Substitutions in a minibinder against TsaE

The starting design is a 94-residue minibinder that lays its fourth strand along a strand of its target, the tRNA threonylcarbamoyladenosine biosynthesis protein TsaE from the Patescibacteria group. All structures and effects on binding here are computational predictions, not experimental measurements.

Target sequence: MDFSNNITTKKPEETARVGEELAHHLMNRGGAILCLYGQLGAGKTTFTQGFARGLGITTRLLSPTFIIVRRYQIPKNNFFLNHVDLYRLQTLPEMEGIGLPEIFSDCASYTVIEWAERLGELLPKNRIDVHFRTAQDDTHDIRIEGLV

Starting design: MRRFTAGDASIEAEMFRNPDGPIAPILRLTFRPSGSDEESEVTVIAAVNSEDELKEAVDEAREVFGAVDSEDVLRLSDNFGDIYDYFLDLFRRR

Folding the sequences together gives this model.
């Protein structure tokens, strides 16, 4: 898949595939921090499920909005997936209090952050930004920046 | 913080309040499956605003942990009730 262009998806399965293929692309390059941006229902959680699947995690990642962090060991290596959803948090002290800076500094992990718009000053400098938008015909546009 | 064990598997349960954030307590549950070391732990963190959300957070952690190792979660099944009671007691204190 060519990640340098906008990607249009017509079904949730296609959105999950983008996440899965990005995980395959990143898996042997050390850890990564993915910051996901976009409106509710724009495909962030579906993308995250596909990304986790691409890392070999079969655990279901769907959760209520009050679940902030899930951390899983990735099969076959000593790396971890941190799934972070900031929907319910609003302030810097809240985010520091649950240990987000420590999560971001963990070189042995892939971190996927939904609602990354909320991070403010905590936004990691070394990151991949993934922007989600719902188009007029209920298709989704996915734009990935910072991939090296 | 309180630890619950069955054989080699464990769950650590912690509740804390962010001193500068909303008054909602933060729950942290950390599951160590059998045969794993501390670096292989699975964690769920939740910010709950009510007793109903507290119960839902414990139930969600059970499902997440069960997907990792369902046999250990079955052995710990009574402990999820104890974890809920522990959190409920802390949640009701002022």
């Amino acid at each position: 898949m060519d990640f340098s262009n906008n990607i249009t998806t017509k079904k949730p399965e296609e959105t999950a595939r983008v996440g899965e293929e990005l995980a395959h692309h990143l898996m042997n390059r050390g850890g990564a921090i993915l910051c996901l941006y976009g409106q509710l229902g724009a495909g962030k959680t579906t993308f995250t499920q596909g990304f986790a699947r691409g890392l070999g995690i079969t655990t279901r990642l769907l959760s209520p909005t009050f679940i902030i962090v899930r951390r899983y060991q990735i099969p076959k290596n000593n790396f971890f997936l941190n799934h972070v959803d900031l929907y319910r948090l609003q302030t810097l002290p809240e985010m520091e209090g649950i240990g987000l800076p420590e999560i971001f500094s963990d070189c042995a992990s892939y971190t996927v952050i939904e609602w990354a718009e909320r991070l403010g000053e905590l936004l990691p400098k070394n990151r991949i930004d993934v922007h989600f938008r719902t188009a007029q015909d209920d298709t989704h546009d996915i734009r990935i920046e910072g991939l090296v | 913080m309180r630890r619950f064990t069955a054989g080699d598997a464990s769950i650590e349960a912690e509740m804390f309040r962010n001193p500068d954030g909303p008054i909602a307590p933060i729950l942290r549950l950390t599951f160590r499956p059998s045969g794993s070391d501390e670096e292989s732990e699975v964690t769920v963190i939740a910010a709950v605003n009510s007793e109903d959300e507290l119960k839902e957070a414990v139930d969600e952690a059970r499902e997440v942990f069960g997907a990792v190792d369902s046999e250990d979660v079955l052995r710990l099944s009574d402990n999820f009730g104890d974890i809920y009671d522990y959190f409920l007691d802390l949640f009701r204190r002022r």

Binder residues T43, I45 and A47 form backbone hydrogen bonds with the target between F66 and R71. Alongside them, the binder's first helix gathers E53, E56 and A57 around target F66, while binder E53 and E60 form salt bridges with target R88 and R70, respectively. All substitutions are in the binder, and each step is built on, and compared with, the best design so far.

The first step combines R28V, at a third-strand position with no stable target contact, and E56W, which replaces a helix glutamate resting on target F66. The variant ranks lower. The calculation yields no reliable bound arrangement, so contacts cannot explain the loss or assign it to either substitution.

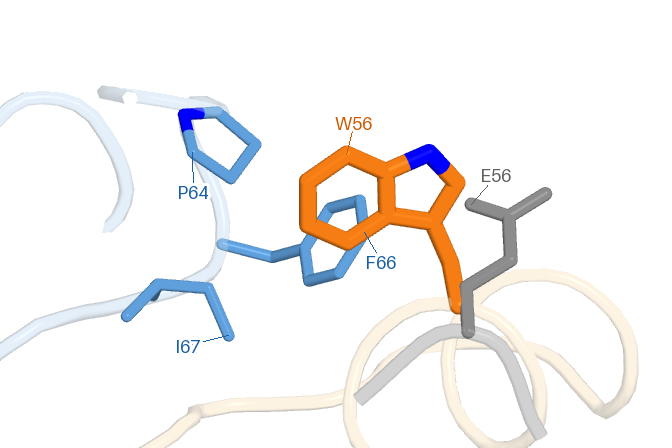
Binder E56W near target P64, F66 and I67, with the old side chain in gray, the new one in orange and target residues in blue. Throughout, dashed lines are the polar contacts of just the one model drawn; the text goes by what most predictions agree on, which may be fewer bonds.

Next, E39S shortens a loop residue that only grazes target F80. The ranking is essentially unchanged. Serine settles against target F80, but this contact apparently adds little, and the starting design is kept.

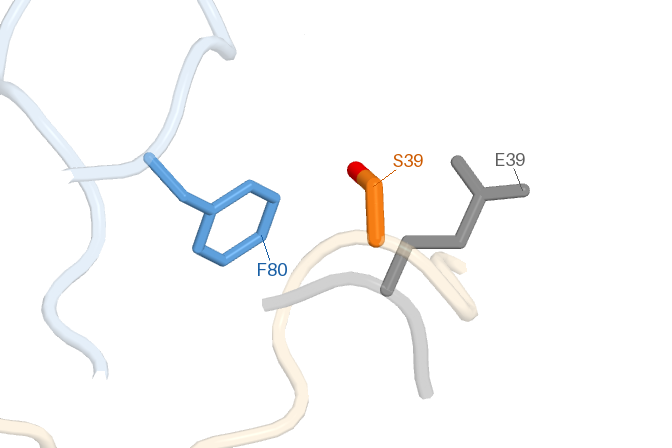
Binder E39S beside target F80.

A47Y, E56W and A57I enlarge three residues that meet target F66; the strand alanine also contacts target I68 and R88. The combination underperforms in silico. Tyrosine reaches target L89 and hydrogen-bonds to target E94, tryptophan spreads over target L62, P64, F66 and I67, and isoleucine adds target I67, which binder E60 no longer touches. Crowding may outweigh the added contacts.

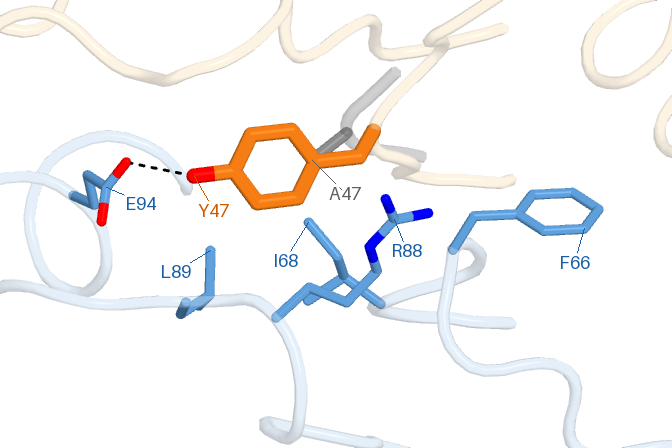
Binder A47Y among target F66, I68, R88, L89 and E94.

T43D, A46M and V68N change a threonine paired with the backbone of target R71, an alanine against target F66 and I67, and a loop valine brushing target T59. The variant ranks about level and is not kept. The new residues make the same contacts as the old. Elsewhere, binder E60 gains hydrogen bonds to the target backbone but loses its salt bridge, and loop contacts with target P93 and E94 disappear, so gains and losses may cancel.

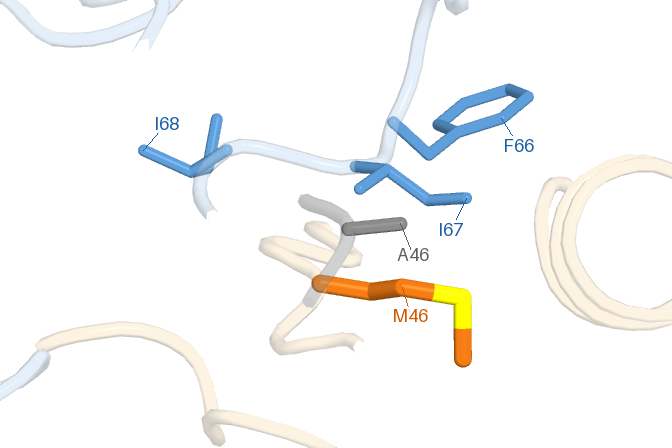
Binder A46M with target F66, I67 and I68.

E53D shortens the glutamate that lies on target F66 and pairs with target R88, while A67E replaces a helix alanine in marginal contact with target T59. The pair is strongly disfavored by the calculation, and the binder cannot be placed with confidence. Aspartate may be too short to serve both partners, although the added charge at binder position 67 could also contribute.

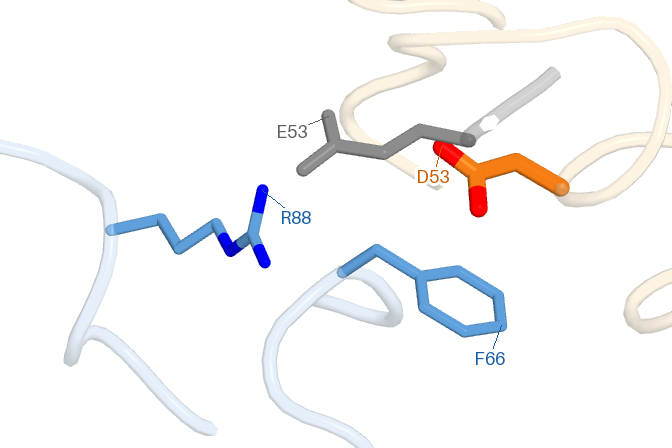
Binder E53D near target F66 and R88.

A46V alone changes the strand alanine facing target F66 and I67. It outperforms the starting design in silico and is carried forward. Valine keeps both partners, binder E60 engages target T65, and binder I23 meets target P93, while contacts from binder N18 and D20 and the hydrogen bond from binder A47 to target R88 are lost. A beta-branched, nonpolar residue plausibly suits both the strand and its hydrophobic neighbors.

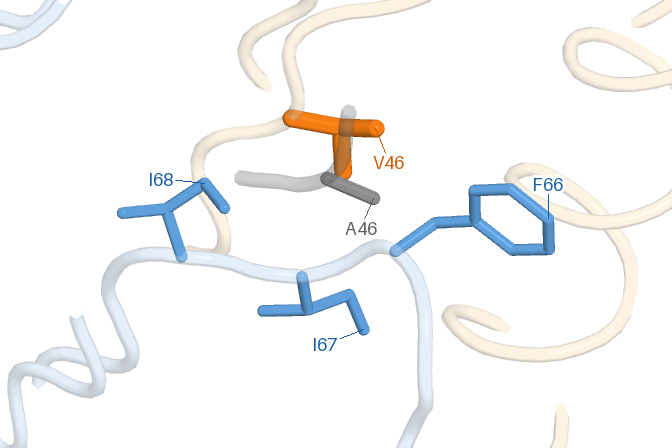
Binder A46V with target F66, I67 and I68.

I45F replaces a strand isoleucine that pairs with the backbone of target I68 and V69 and rests against target V69 and I98. With it, E60F replaces a helix glutamate that lies along target P64 through I67 and hydrogen-bonds to the backbone of target T65 and F66. The variant ranks far lower. No trustworthy complex is predicted, so the new contacts are unknown. Phenylalanine cannot make the glutamate's hydrogen bonds, and a ring may fit poorly in the middle of the paired strand, so either substitution could be responsible.

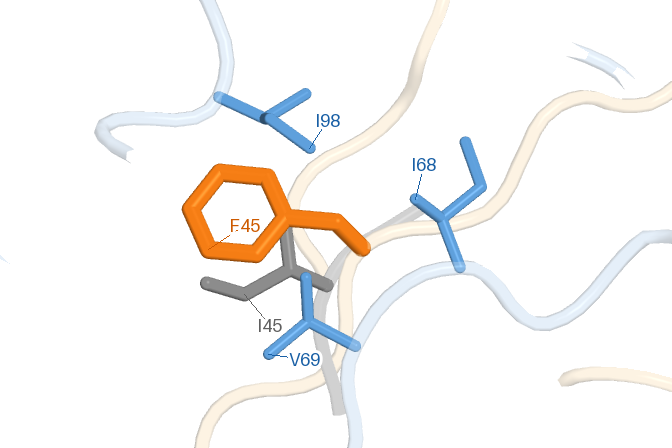
Binder I45F near target I68, V69 and I98.

T43V swaps a hydroxyl for a methyl in the threonine that now both pairs with and leans on target R71. This ranks lower than the best design so far. The backbone hydrogen bond survives and binder A47 regains its bond to target R88, but the packing against target R71 goes. Threonine's polar group may be better suited to lying beside the arginine.

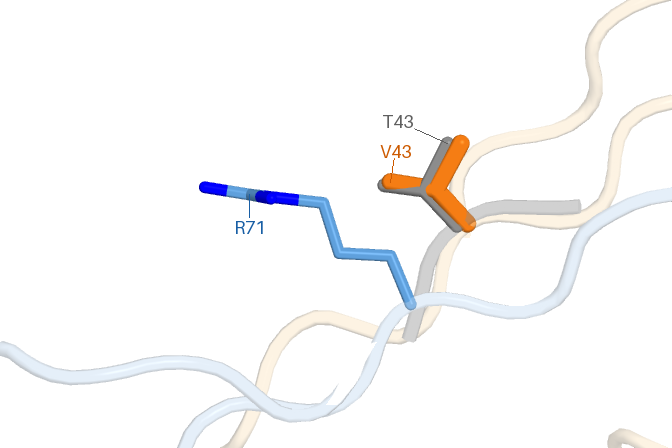
Binder T43V beside target R71.

F31Y alters a third-strand residue with no lasting target contact, and V42L alters a fourth-strand valine resting on target Y72. The calculation favors the pair, and both join V46 in the best design so far. Leucine spans target R70 and Y72, and binder V64 gains target I67 and R70, though binder V46 loses target I67. Leucine's reach is a likely explanation, since binder Y31 makes no stable contact, but the two substitutions are not tested separately.

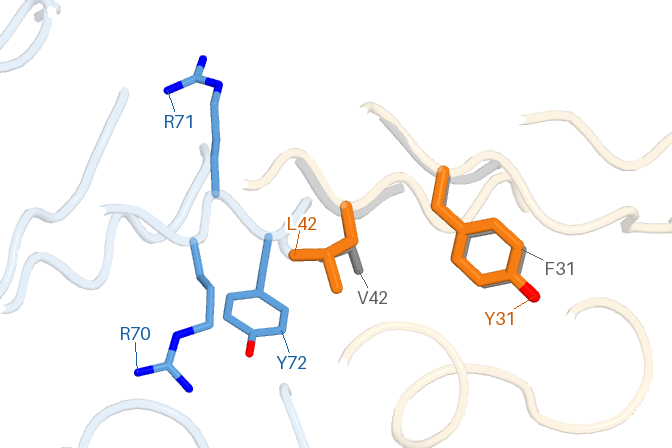
Binder V42L and F31Y with target R70, R71 and Y72.

L42E puts a charge in place of that leucine on target R70 and Y72, and E56D shortens a glutamate on target F66. The variant ranks far lower. Aspartate still touches target F66, but the new glutamate only skims target R70, R71 and Y72, and binder E41 loses its backbone pairing with target Q73. Removing nonpolar packing probably loosens this end of the strand.

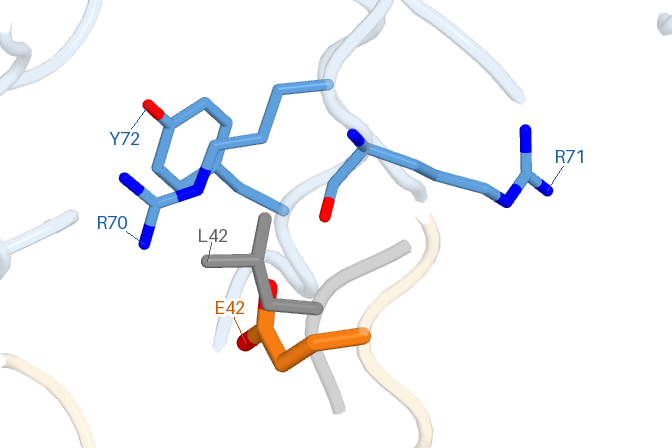
Binder L42E with target R70, R71 and Y72.

V46A, A67D and V68D replace a valine on target F66, an alanine grazing target T59 and R60, and a valine on target T59. This set is disfavored by the calculation. Binder D67 forms a salt bridge with target R60, but binder D68 loses its contact, and binder A46 touches target I67 instead of F66. Packing by binder L42, A47 and A57 also thins. The new salt bridge is evidently not enough to improve the design.

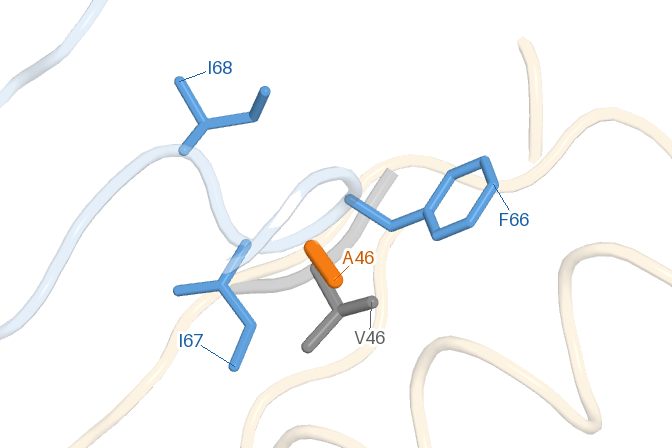
Binder V46A with target F66, I67 and I68.

T43Y, N49Q and A67H change the backbone partner of target R71, a loop asparagine just reaching target R88, and the alanine near target T59 and R60. The result underperforms markedly in silico. Tyrosine lies against target R71, histidine meets target L62, and glutamine stays peripheral. Binder L42 and V64 both lose target R70, however, and binder I26 loses target I98, suggesting that the added bulk disturbs existing packing.

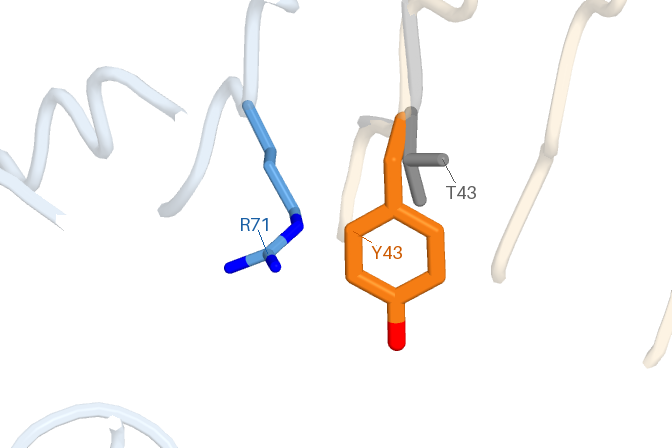
Binder T43Y beside target R71.

L42P replaces only the leucine spanning target R70 and Y72. It ranks much lower. The binder shifts, proline meets target F80, and the backbone bond between binder E41 and target Q73 is lost, along with packing by binder V44 and A57. Proline lacks an amide hydrogen and constrains the backbone, so it probably distorts the pairing strand.

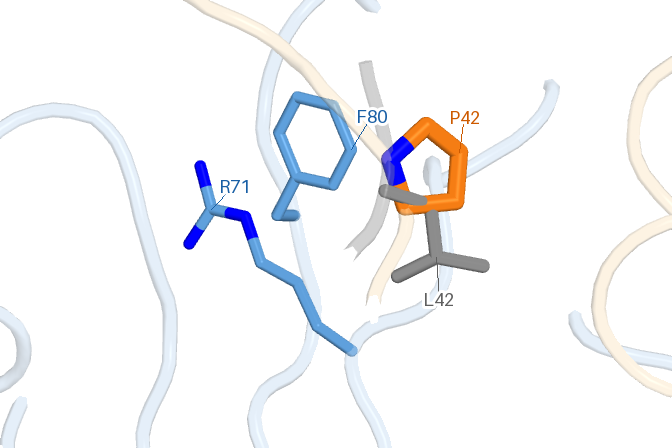
Binder L42P with target R71 and F80, the old binder overlaid on the new pose.

L42D changes the same leucine, together with E39T at a loop residue lightly touching target Q73. The calculation strongly disfavors the pair. Threonine makes no stable contact, while aspartate forms a salt bridge with target R70 and a hydrogen bond to the backbone of target Q73. Yet binder E41 again loses its backbone pairing. As with glutamate, a charged group seems a poor replacement for packing on target Y72.

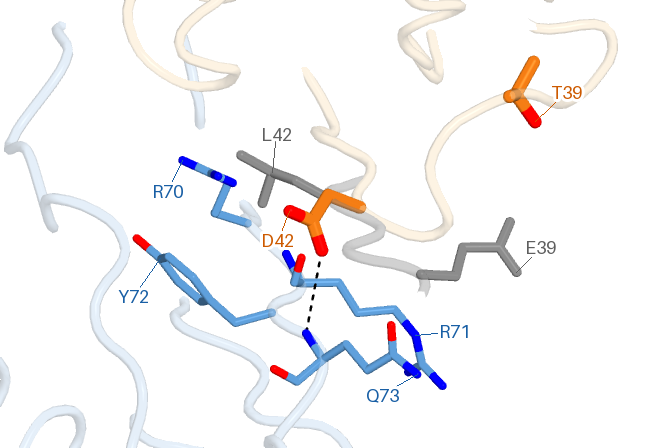
Binder L42D and E39T with target R70, R71, Y72 and Q73.

E41D shortens the residue paired with target Q73, and E53R reverses the charge of the residue contacting target F66 and R88. The variant ranks far lower, and no dependable model of the complex emerges. Repulsion between the new arginine and target R88 is a reasonable guess, though E41D may share responsibility.

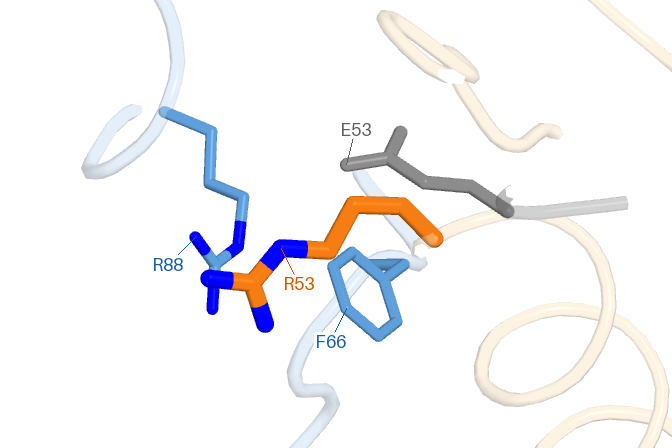
Binder E53R near target F66 and R88.

A57Y and E63W put aromatic rings in the first helix, replacing an alanine against target F66 and a glutamate at the fringe of target L62. They underperform heavily in silico, leaving the binder's position uncertain. There may be little room at binder position 57, which would fit the earlier variant containing A57I, but neither step isolates it.

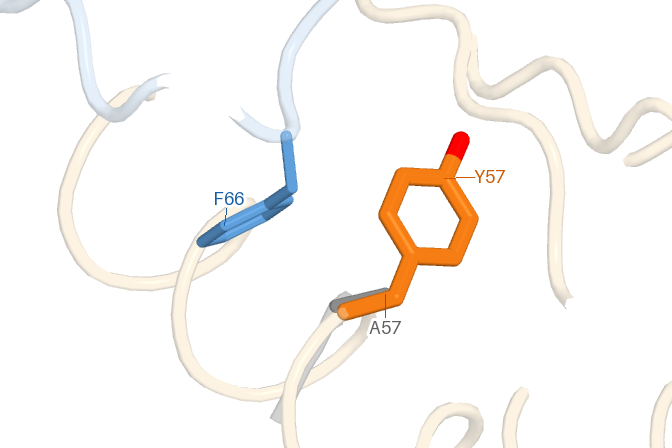
Binder A57Y near target F66.

V46A now appears alone, trimming the valine on target F66. The ranking hardly moves, and valine stays. Alanine touches target I67, and binder L42, A47 and A57 lose the same contacts as when V46A came with A67D and V68D. Those aspartates therefore probably account for that earlier decline, and valine's advantage over alanine appears to depend on the surrounding sequence.

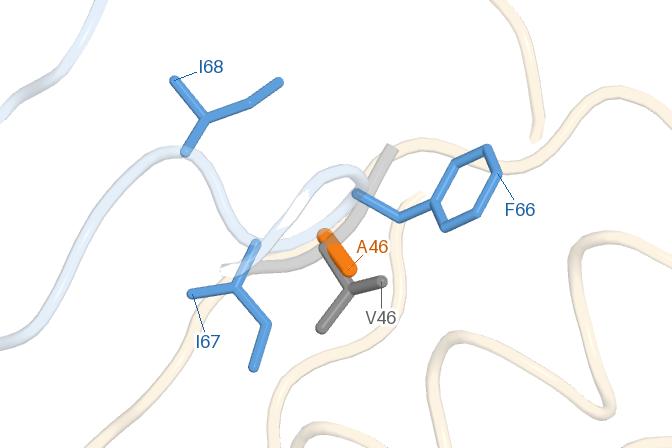
Binder V46A with target F66, I67 and I68.

P25L, V64F and R75E change a third-strand proline and a second-helix arginine, neither in regular contact with the target, and a first-helix valine on target I67 and R70. This combination is strongly favored by the calculation, and all three are kept. Phenylalanine covers target I67, R70 and Y72. Binder E41 adds a hydrogen bond to target Q73 and binder A24 takes over from I26 on target I98, while binder L42 gives up target R70. The ring plausibly fills space that valine leaves open, but removing a strand proline or changing the surface charge may also help.

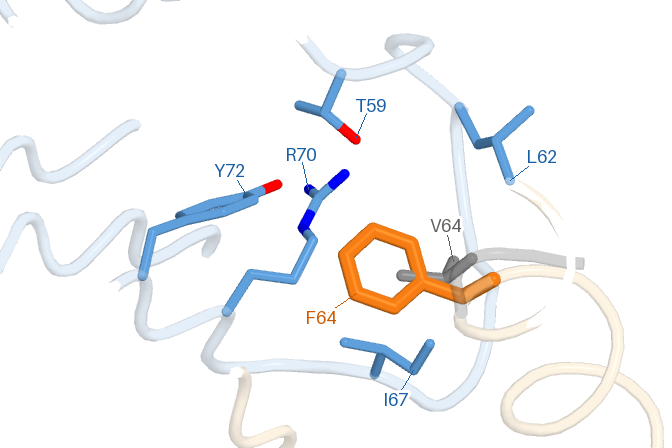
Binder V64F among target T59, L62, I67, R70 and Y72.

The best design overall carries P25L, F31Y, V42L, A46V, V64F and R75E. It ranks far higher than the starting design, and its interface is predicted with confidence.

Final design: MRRFTAGDASIEAEMFRNPDGPIALILRLTYRPSGSDEESELTVIVAVNSEDELKEAVDEAREFFGAVDSEDVLELSDNFGDIYDYFLDLFRRR

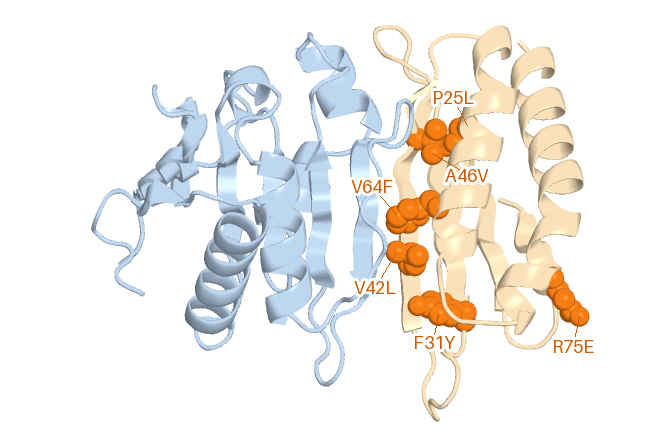
The whole final complex, with the target in pale blue, the binder in pale orange and the side chains that differ from the start as orange spheres.

Against this target, the predictions favor a binder strand whose positions 41, 43, 45 and 47 pair with the target backbone from F66 to Q73. Nonpolar side chains support that pairing: binder L42 on target Y72, binder V44 and V46 around target F66 and I67, and binder I45 on target V69 and I98. Binder position 46 is fairly tolerant, while threonine is preferred to valine at 43. In the binder's first helix, the favored design keeps glutamate at 53 for target R88, glutamate at 60 for the backbone of target T65 through I67, and a small residue at 57 against target F66. It also has an aromatic ring at 64 over target I67, R70 and Y72, although that substitution is never tested alone.

The predictions argue against proline at binder position 42. Less directly, since these changes come with others, they also argue against an acidic residue there, a shorter or positive residue at 53, and bulky rings at 43, 45, 47, 56, 57 or 60. Extra contacts and new salt bridges appear to count for little when they come at the expense of the strand pairing or the packing around it.